Designing a minibinder against Ehrlichia ribosome-binding factor A

The binder covers a largely helical surface of Ehrlichia ribosome-binding factor A, where aromatic and aliphatic side chains lie among charged ones. It has 79 residues, forming three helices and an acidic loop. All structures and effects on binding here are a model's predictions, not measurements.

Target sequence: MIYKSESFRNLKVASVLNRAISRVLMQDICLFNSHITISKVEVSSDIRDATVFVIISQECSDKEALIKELNDSSYFIRKAIFSYVDLRYIPRLYFKLDYCFDNLVRVNQILESK

Starting binder: PAAAFPPNSLMARLARFIARMFLENGNDDEEELERFLREDDDDDDDENERRQKRLAVRLGKAAFRELREEREEEEEEEQ

The two are predicted to dock like this:
């Protein structure tokens, strides 16, 4: 079970942000012919900053460049989601790669090669 | 010399998206769009955030004017 205090409010904001950011990036603005999936959003305790973890499809040859472009556009993304969220203040966004899926694929490839 | 910002960049596409959102809501007020994009003071801004805010205002206003002109042309052709 999730403990209630800080995490409950932050989890609600994280869920709202996940949905809104996904909608803007995946449905309304195609990016690099890549599928971007938001795996989780972590919101700071004061709800002023949010870290958005993304999984980028294997077809993307330069995942770091895509992350850099997302971070260079983070303010624009923050303003673009305004109409999809009911928040007084939208946290500042930071994008990071989620390597969990890539690690799973790498392990499977090793096992298959034996 | 205008800034040479690629029209297909993520920033430019997002700025156009934001401007379209304003026009579809019936908001033809460019000053309102500028206030939204400029956002009030934030002393925590780093240099990259301040640069993004300046670009958002510039690109957003340009996209707004372009989309407004496109809508007016369509209305004239239908009349």
């Amino acid at each position: 079970m999730i403990y209630k205090s800080e995490s409950f409010r932050n989890l609600k904001v994280a869920s709202v942000l996940n949905r809104a950011i996904s909608r803007v990036l995946m449905q309304d603005i195609c990016l690099f012919n890549s599928h971007i999936t938001i795996s989780k959003v972590e919101v700071s305790s004061d709800i002023r900053d949010a870290t958005v973890f993304v999984i980028i499809s294997q077809e993307c040859s330069d995942k770091e460049a895509l992350i850099k472009e997302l971070n260079d556009s983070s303010y624009f993304i923050r303003k673009a989601i305004f109409s999809y969220v009911d928040l007084r203040y939208i946290p500042r966004l930071y994008f990071k790669l989620d390597y969990c899926f890539d690690n799973l694929v790498r392990v499977n490839q090793i096992l298959e090669s034996k | 010399p205008a800034a040479a910002f690629p029209p297909n960049s993520l920033m430019a596409r997002l700025a156009r998206f934001i401007a379209r959102m304003f026009l579809e809501n019936g908001n033809d007020d460019e000053e309102e769009l500028e206030r939204f994009l400029r956002e009030d003071d934030d002393d925590d801004d780093d240099e990259n955030e301040r640069r993004q805010k300046r670009l958002a205002v510039r690109l957003g206003k340009a996209a707004f004017r372009e989309l407004r002109e496109e809508r007016e042309e369509e209305e004239e052709e239908e009349q």

Each candidate adds mutations to the template, the best binder so far, and is compared with it. Mutated residues always belong to the binder, and their partners to the target.

Q: Weaker or stronger: the binder with tryptophan in place of Leu10 and Leu55, leucine in place of Ala15 and valine in place of Phe17? Leu10 touches target Leu31, Glu69, Leu70 and Ser73; Ala15 and Leu55 touch Phe76; Phe17 touches Asp28, Ile29, Ala80 and Tyr84.

A: Much weaker, by prediction. Trp10 finds new neighbours but loses a backbone hydrogen bond to target Glu69, Val17 keeps only Asp28, and Trp55 has no stable partner. These losses may add up.

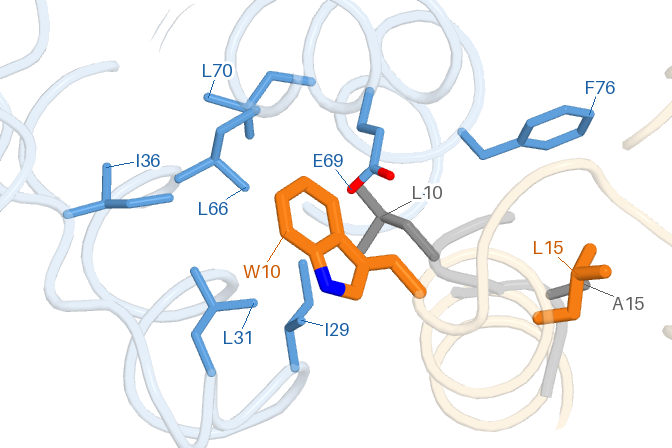
Tryptophan at 10 and leucine at 15 near target Leu31, Glu69 and Phe76, with old side chains gray, new ones orange and target residues blue. Only one of the repeated predictions is pictured each time, with dashes for its possible hydrogen bonds; only those that persist from model to model count as bonds in the text.

Q: Would tyrosine in place of Phe36 and alanine in place of Leu55 strengthen the grip? Phe36 rests against target Lys79 and Phe82, and Leu55 against Phe76.

A: No, the predicted grip weakens. Tyr36 adds a hydrogen bond to target Lys79's backbone but leaves Phe82, while Ala55 still reaches Phe76. Less nonpolar surface may be buried.

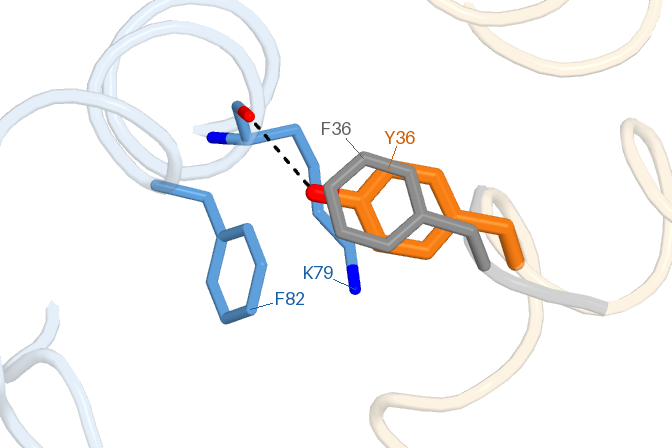
Tyrosine at 36 with target Lys79 and Phe82.

Q: Should glutamine in place of Arg38, arginine in place of Glu49, valine in place of Arg51 and tyrosine in place of Leu59 be avoided? Arg38 grazes target Tyr75, Glu49 meets Arg92, Leu59 meets Phe76, and Arg51 has no stable partner.

A: Together, yes: predicted binding drops. Tyr59 keeps its contact, but Arg49 puts a positive charge beside target Arg92, so repulsion may contribute.

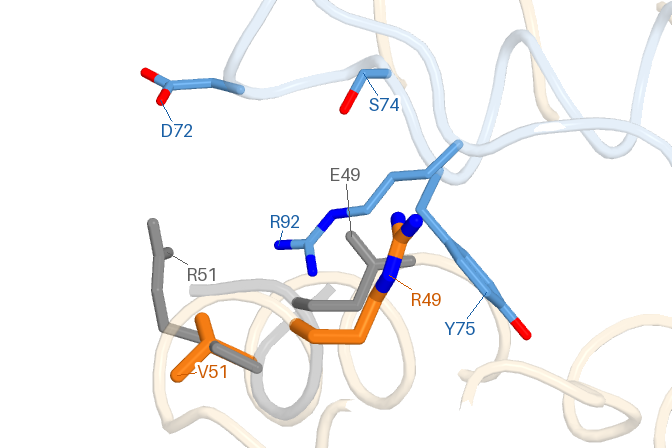
Arginine at 49 and valine at 51, with target Tyr75 and Arg92.

Q: Weaker or stronger: phenylalanine in place of Leu10, beside target Glu69 and Leu70, with arginine in place of Phe17, beside Ala80 and Tyr84?

A: Neither, in the model, so the template stays. Phe10 shifts toward target Asp28 and Ile77, Arg17 hydrogen-bonds to Gln27, and binder Arg13 forms a salt bridge with Asp28. New polar contacts may offset lost packing.

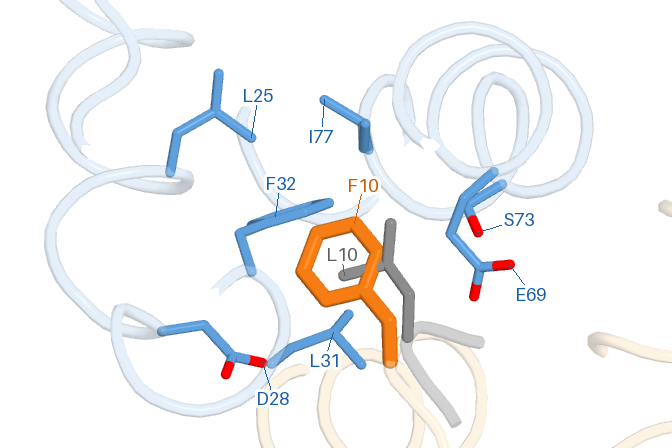
Phenylalanine at 10 among target Asp28, Leu31, Ser73 and Ile77.

Q: Would methionine in place of Ala15 and Leu55, lysine in place of Arg51 and glutamate in place of Gln52 tighten the hold? Ala15 and Leu55 touch target Phe76, Arg51 is free, and Gln52 hydrogen-bonds to the backbone of Asn71, Asp72, Ser74 and Tyr75.

A: No, it is predicted to loosen. Glu52 and Met55 have no lasting contacts. Glutamate lacks glutamine's hydrogen-donating amide and may be repelled by target Asp72, a plausible part of the loss.

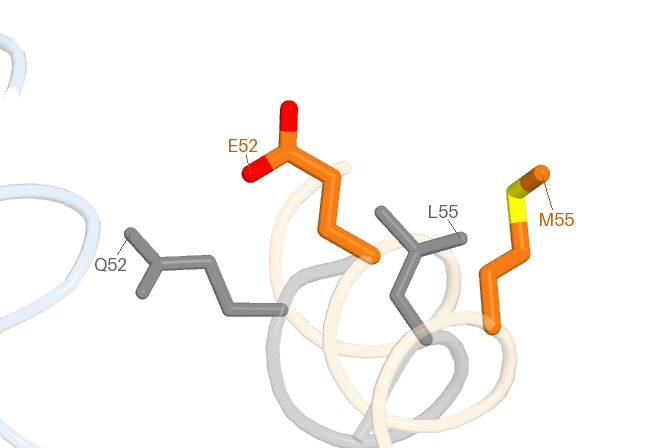
Glutamate at 52 and methionine at 55, with the old binder overlaid on the new pose and no target residue near enough to draw.

Q: Should proline in place of Ser9 and serine in place of Asp46 be avoided? Ser9 brushes target Glu69, and Asp46 has no stable partner.

A: No, they boost predicted binding, and both enter the template. Neither gains a contact itself, but binder Asn8 now touches target Glu69 and hydrogen-bonds to Ser73, while binder Asn48 bonds to Asp72. Proline may steady the start of the first helix, though its share is not isolated.

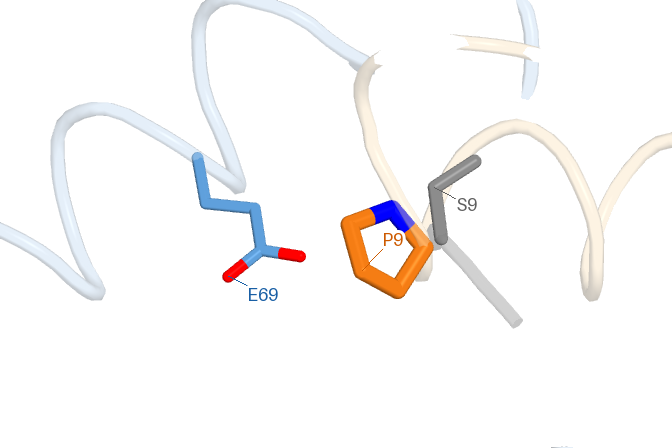
Proline at 9 beside target Glu69.

Q: Weaker or stronger: arginine in place of Asn8, tryptophan in place of Leu10, serine in place of Arg13 and aspartate in place of Glu39? Asn8 and Leu10 touch target Glu69 and Ser73, Arg13 touches Ile29, and Glu39 engages Tyr75, Arg78 and Lys79.

A: Weaker, the model suggests. Arg8 disengages, Trp10 again loses the bond to target Glu69, and Ser13 only grazes Asp28. Asp39 keeps both salt bridges but loses Tyr75, perhaps for lack of reach.

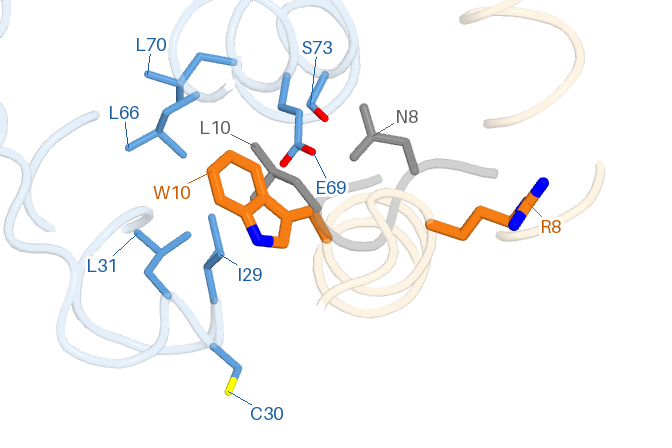
Tryptophan at 10 and arginine at 8, with target Leu31, Glu69 and Ser73.

Q: Would methionine in place of Leu10 and tryptophan in place of Ile18 strengthen the grip? Leu10 lies against target Glu69, Leu70 and Ser73, and Ile18 against Lys79 and Ala80.

A: No, a weaker grip is expected. Both keep those contacts and add others, so the cause is unclear. Binder Ala15 loses target Phe76, which the bulky Trp18 now touches, hinting at crowding.

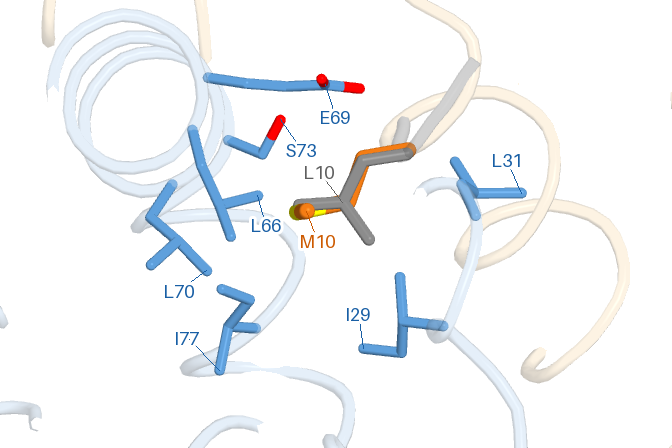
Methionine at 10 among target Ile29, Leu31, Glu69 and Leu70.

Q: Should phenylalanine in place of Asn8, histidine in place of Pro9, leucine in place of Phe17 and glutamine in place of Lys53 be avoided? Asn8 bonds to target Ser73, Pro9 skims Glu69, Phe17 covers Val24, Asp28, Ala80 and Tyr84, and Lys53 touches Tyr75.

A: As a set, yes: computed binding falls. Phe8 and His9 make no steady contact, and Leu17 reaches only target Asp28 and Ile29, though Gln53 keeps Tyr75. The first helix probably sits less securely.

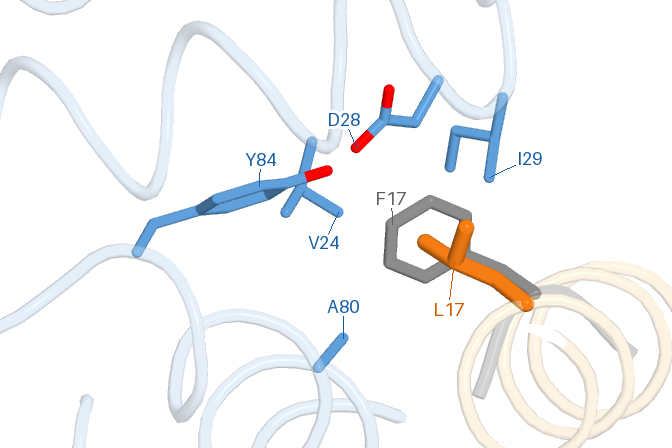
Leucine at 17 with target Asp28, Ile29, Ala80 and Tyr84.

Q: Weaker or stronger: leucine in place of Ile18, beside target Lys79 and Ala80, with methionine in place of Ala56, against Tyr75 and Phe76?

A: Far weaker, by prediction. Leu18 adds target Phe76, but Met56 loses Tyr75 and binder Leu14 loses Phe76. A long side chain where alanine fitted may disturb the packing around these rings.

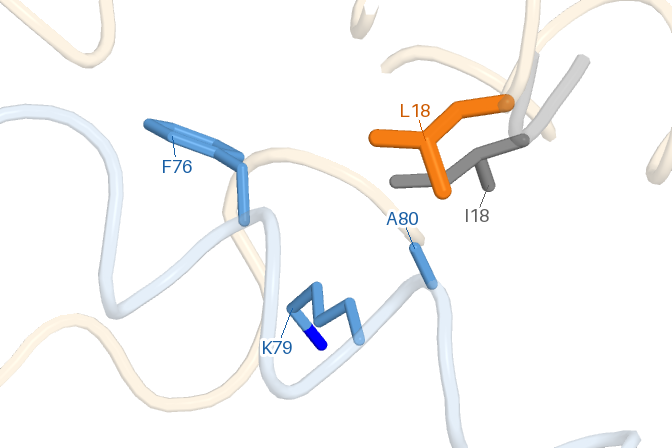
Leucine at 18 with target Phe76, Lys79 and Ala80.

Q: Would tryptophan in place of Leu14 and asparagine in place of Phe36 improve the hold? Leu14 nestles among target Ile29, Phe76 and Ile77, while Phe36 meets Lys79 and Phe82.

A: No, the modelled hold weakens. Trp14 touches more residues, but binder Asn8 loses its contacts, and Asn36 keeps only a backbone bond to target Lys79. Extra bulk may shift the first helix, and asparagine cannot replace a ring's packing.

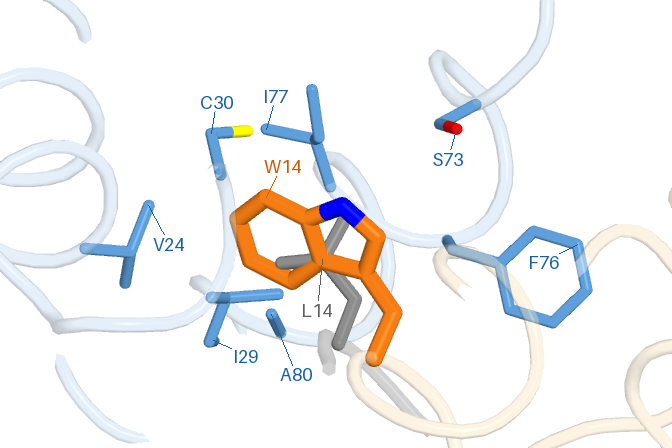
Tryptophan at 14 among target Val24, Ile29, Phe76 and Ile77.

Q: Should phenylalanine in place of Leu10, lysine in place of Leu14, glutamine in place of Phe36 and valine in place of Leu37 be avoided? Leu10 touches target Leu70, Leu14 touches Phe76 and Ile77, and the other two touch Lys79.

A: Yes, in combination: predicted binding drops sharply. The model cannot place the binder reliably, so contacts are unknown. Putting lysine's charge into a hydrophobic patch is one plausible cause.

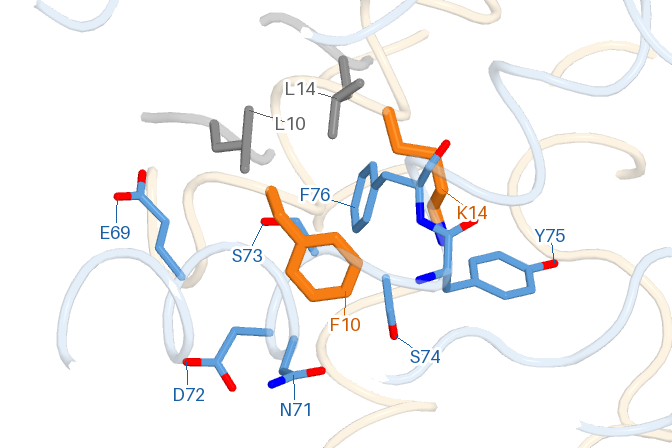
Phenylalanine at 10 and lysine at 14, overlaid on the template's pose, with target Glu69, Ser73 and Phe76.

Q: Weaker or stronger: leucine in place of Asp44, which makes a backbone hydrogen bond with target Arg92, and valine in place of Leu59, which touches Phe76?

A: Weaker, as computed. Leu44 merely brushes target Arg92 and removes a negative charge near it, while Val59 seems too short to reach Phe76.

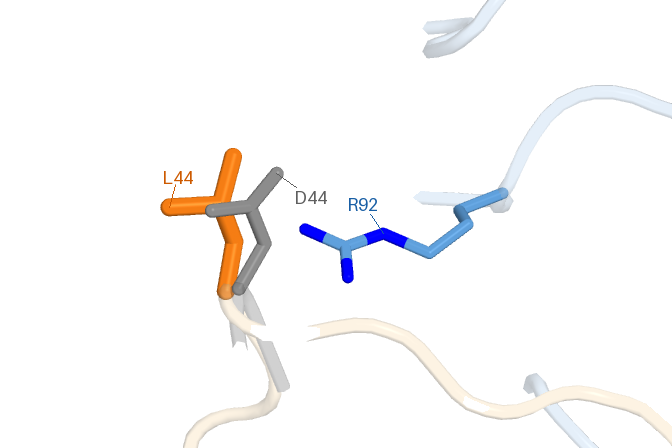
Leucine at 44 beside target Arg92.

Q: Would valine in place of Leu10 and Ile18, glutamate in place of Leu37 and glutamine in place of Ala56 strengthen the grip? Leu10 touches target Leu70, Ile18 and Leu37 touch Lys79, and Ala56 faces Tyr75 and Phe76.

A: No, the predicted grip is much weaker. Val10 loses target Leu70 and the bond to Glu69, and Glu37 stops packing against Lys79. Val18 and Gln56 keep their partners, but enlarging position 56 may again crowd the rings.

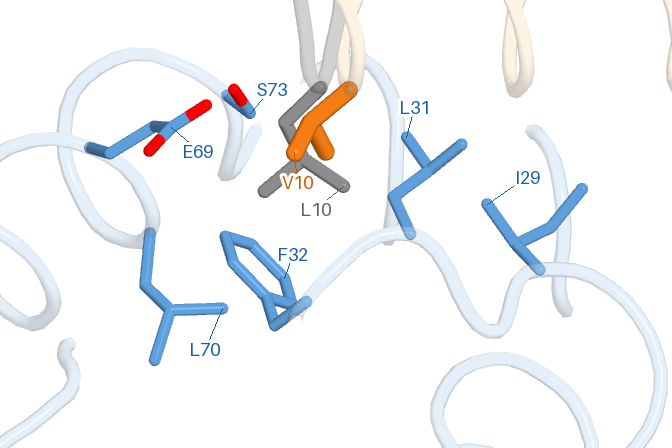
Valine at 10 with target Leu31, Phe32, Glu69 and Leu70.

Q: Should proline in place of Asn8, valine in place of Leu10 and Leu55, and alanine in place of Arg38 be avoided? Asn8 and Leu10 meet target Glu69 and Ser73, Leu55 grazes Phe76, and Arg38 grazes Tyr75.

A: Together, yes: expected binding falls steeply. Val55 touches target Phe76, but Pro8 loses the bond to Ser73, and Val10 loses Leu70 and Ser73. Valine, short and poorly suited to helices, may fit badly at 10.

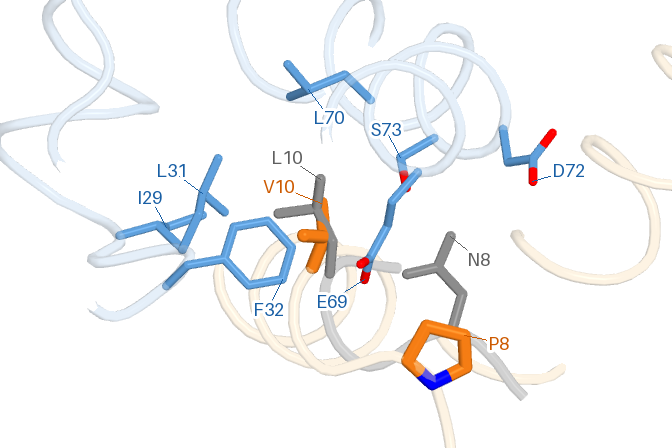
Valine at 10 and proline at 8, with target Glu69, Leu70 and Ser73.

Q: Weaker or stronger: histidine in place of Phe36, proline in place of Asp42, serine in place of Asn48 and aspartate in place of Glu49? These respectively contact target Lys79 and Phe82, Arg48, Asp72, and Arg92.

A: Weaker, in the prediction. His36 and Asp49 keep their partners, but Pro42 and Ser48 lose theirs. The missing salt bridge and hydrogen bond may contribute, as may the more polar ring at 36.

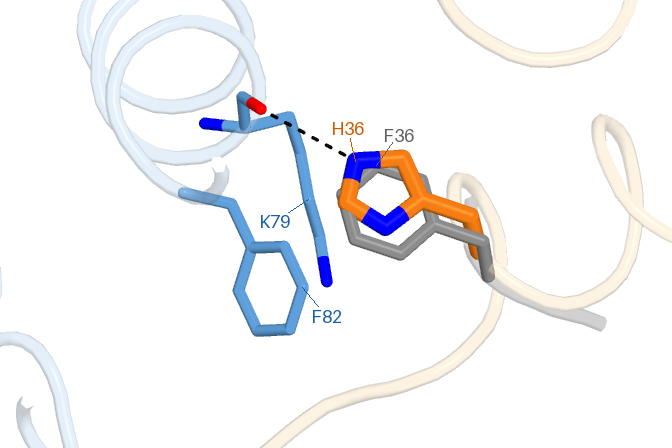
Histidine at 36 with target Lys79 and Phe82.

Q: Would serine in place of Asp40, histidine in place of Asn48, leucine in place of Arg54 and arginine in place of Glu75 strengthen the grip? Only Asn48 has a stable partner, hydrogen-bonding to target Asp72.

A: Yes, predicted binding strengthens, and all four enter the template. His48 packs against target Asp72, Ser40 grazes Tyr75, and the other two stay unengaged. Binder Glu39 trades several side-chain contacts for backbone bonds to target Tyr75 and Lys79, and binder Asp41 gains one to Arg48. The loop may settle better, but no single mutation can be credited.

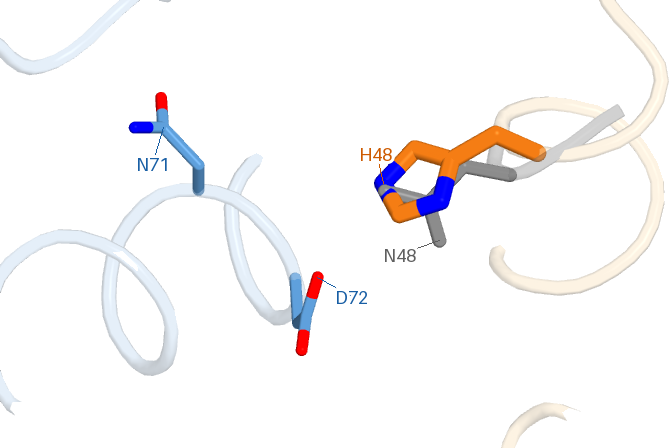
Histidine at 48 beside target Asn71 and Asp72.

This candidate is the best overall. It carries Pro9, Ser40, Ser46, His48, Leu54 and Arg75, and is confidently modelled, with stronger predicted binding than the start.

Final binder: PAAAFPPNPLMARLARFIARMFLENGNDDEEELERFLRESDDDDDSEHERRQKLLAVRLGKAAFRELREEREEEREEEQ

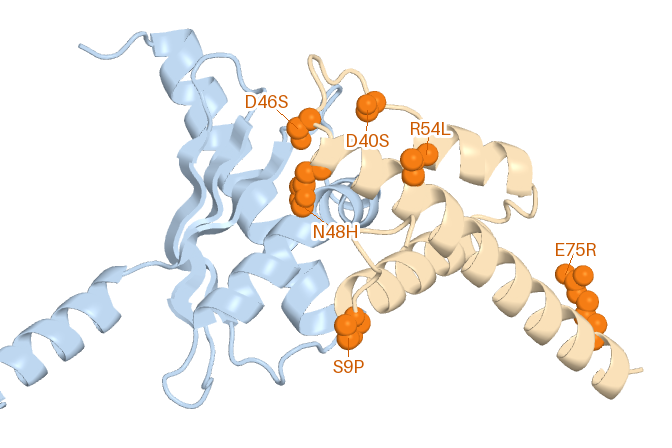
The final complex, with the target pale blue, the binder pale orange and side chains that differ from the start as orange spheres.

Q: What does this target want from a binder?

A: The predictions favor a close hydrophobic fit around target Phe76, supplied by binder Met11, Leu14, Ala15, Leu55, Ala56 and Leu59. They favor leucine at 10 against target Leu70, isoleucine at 18 and leucine at 37 against Lys79, and phenylalanine at 36 against Phe82. Binder Phe17 covers target Tyr84, though arginine there is tolerated alongside Phe10.

Among polar contacts, they favor the amides of binder Asn8, for target Ser73, and Gln52, for the backbone between Asn71 and Tyr75, with acidic residues at binder 42, 43, 45 and 49 facing target Arg48, Arg78 and Arg92.

They disfavor candidates with valine or tryptophan at 10, bulk or charge at 14, larger residues at 56, polar replacements at 36, glutamate at 52 or positive charge at 49. Since mutations always come in groups, these preferences are inferences. Both predicted gains leave the hydrophobic centre intact and alter its edges.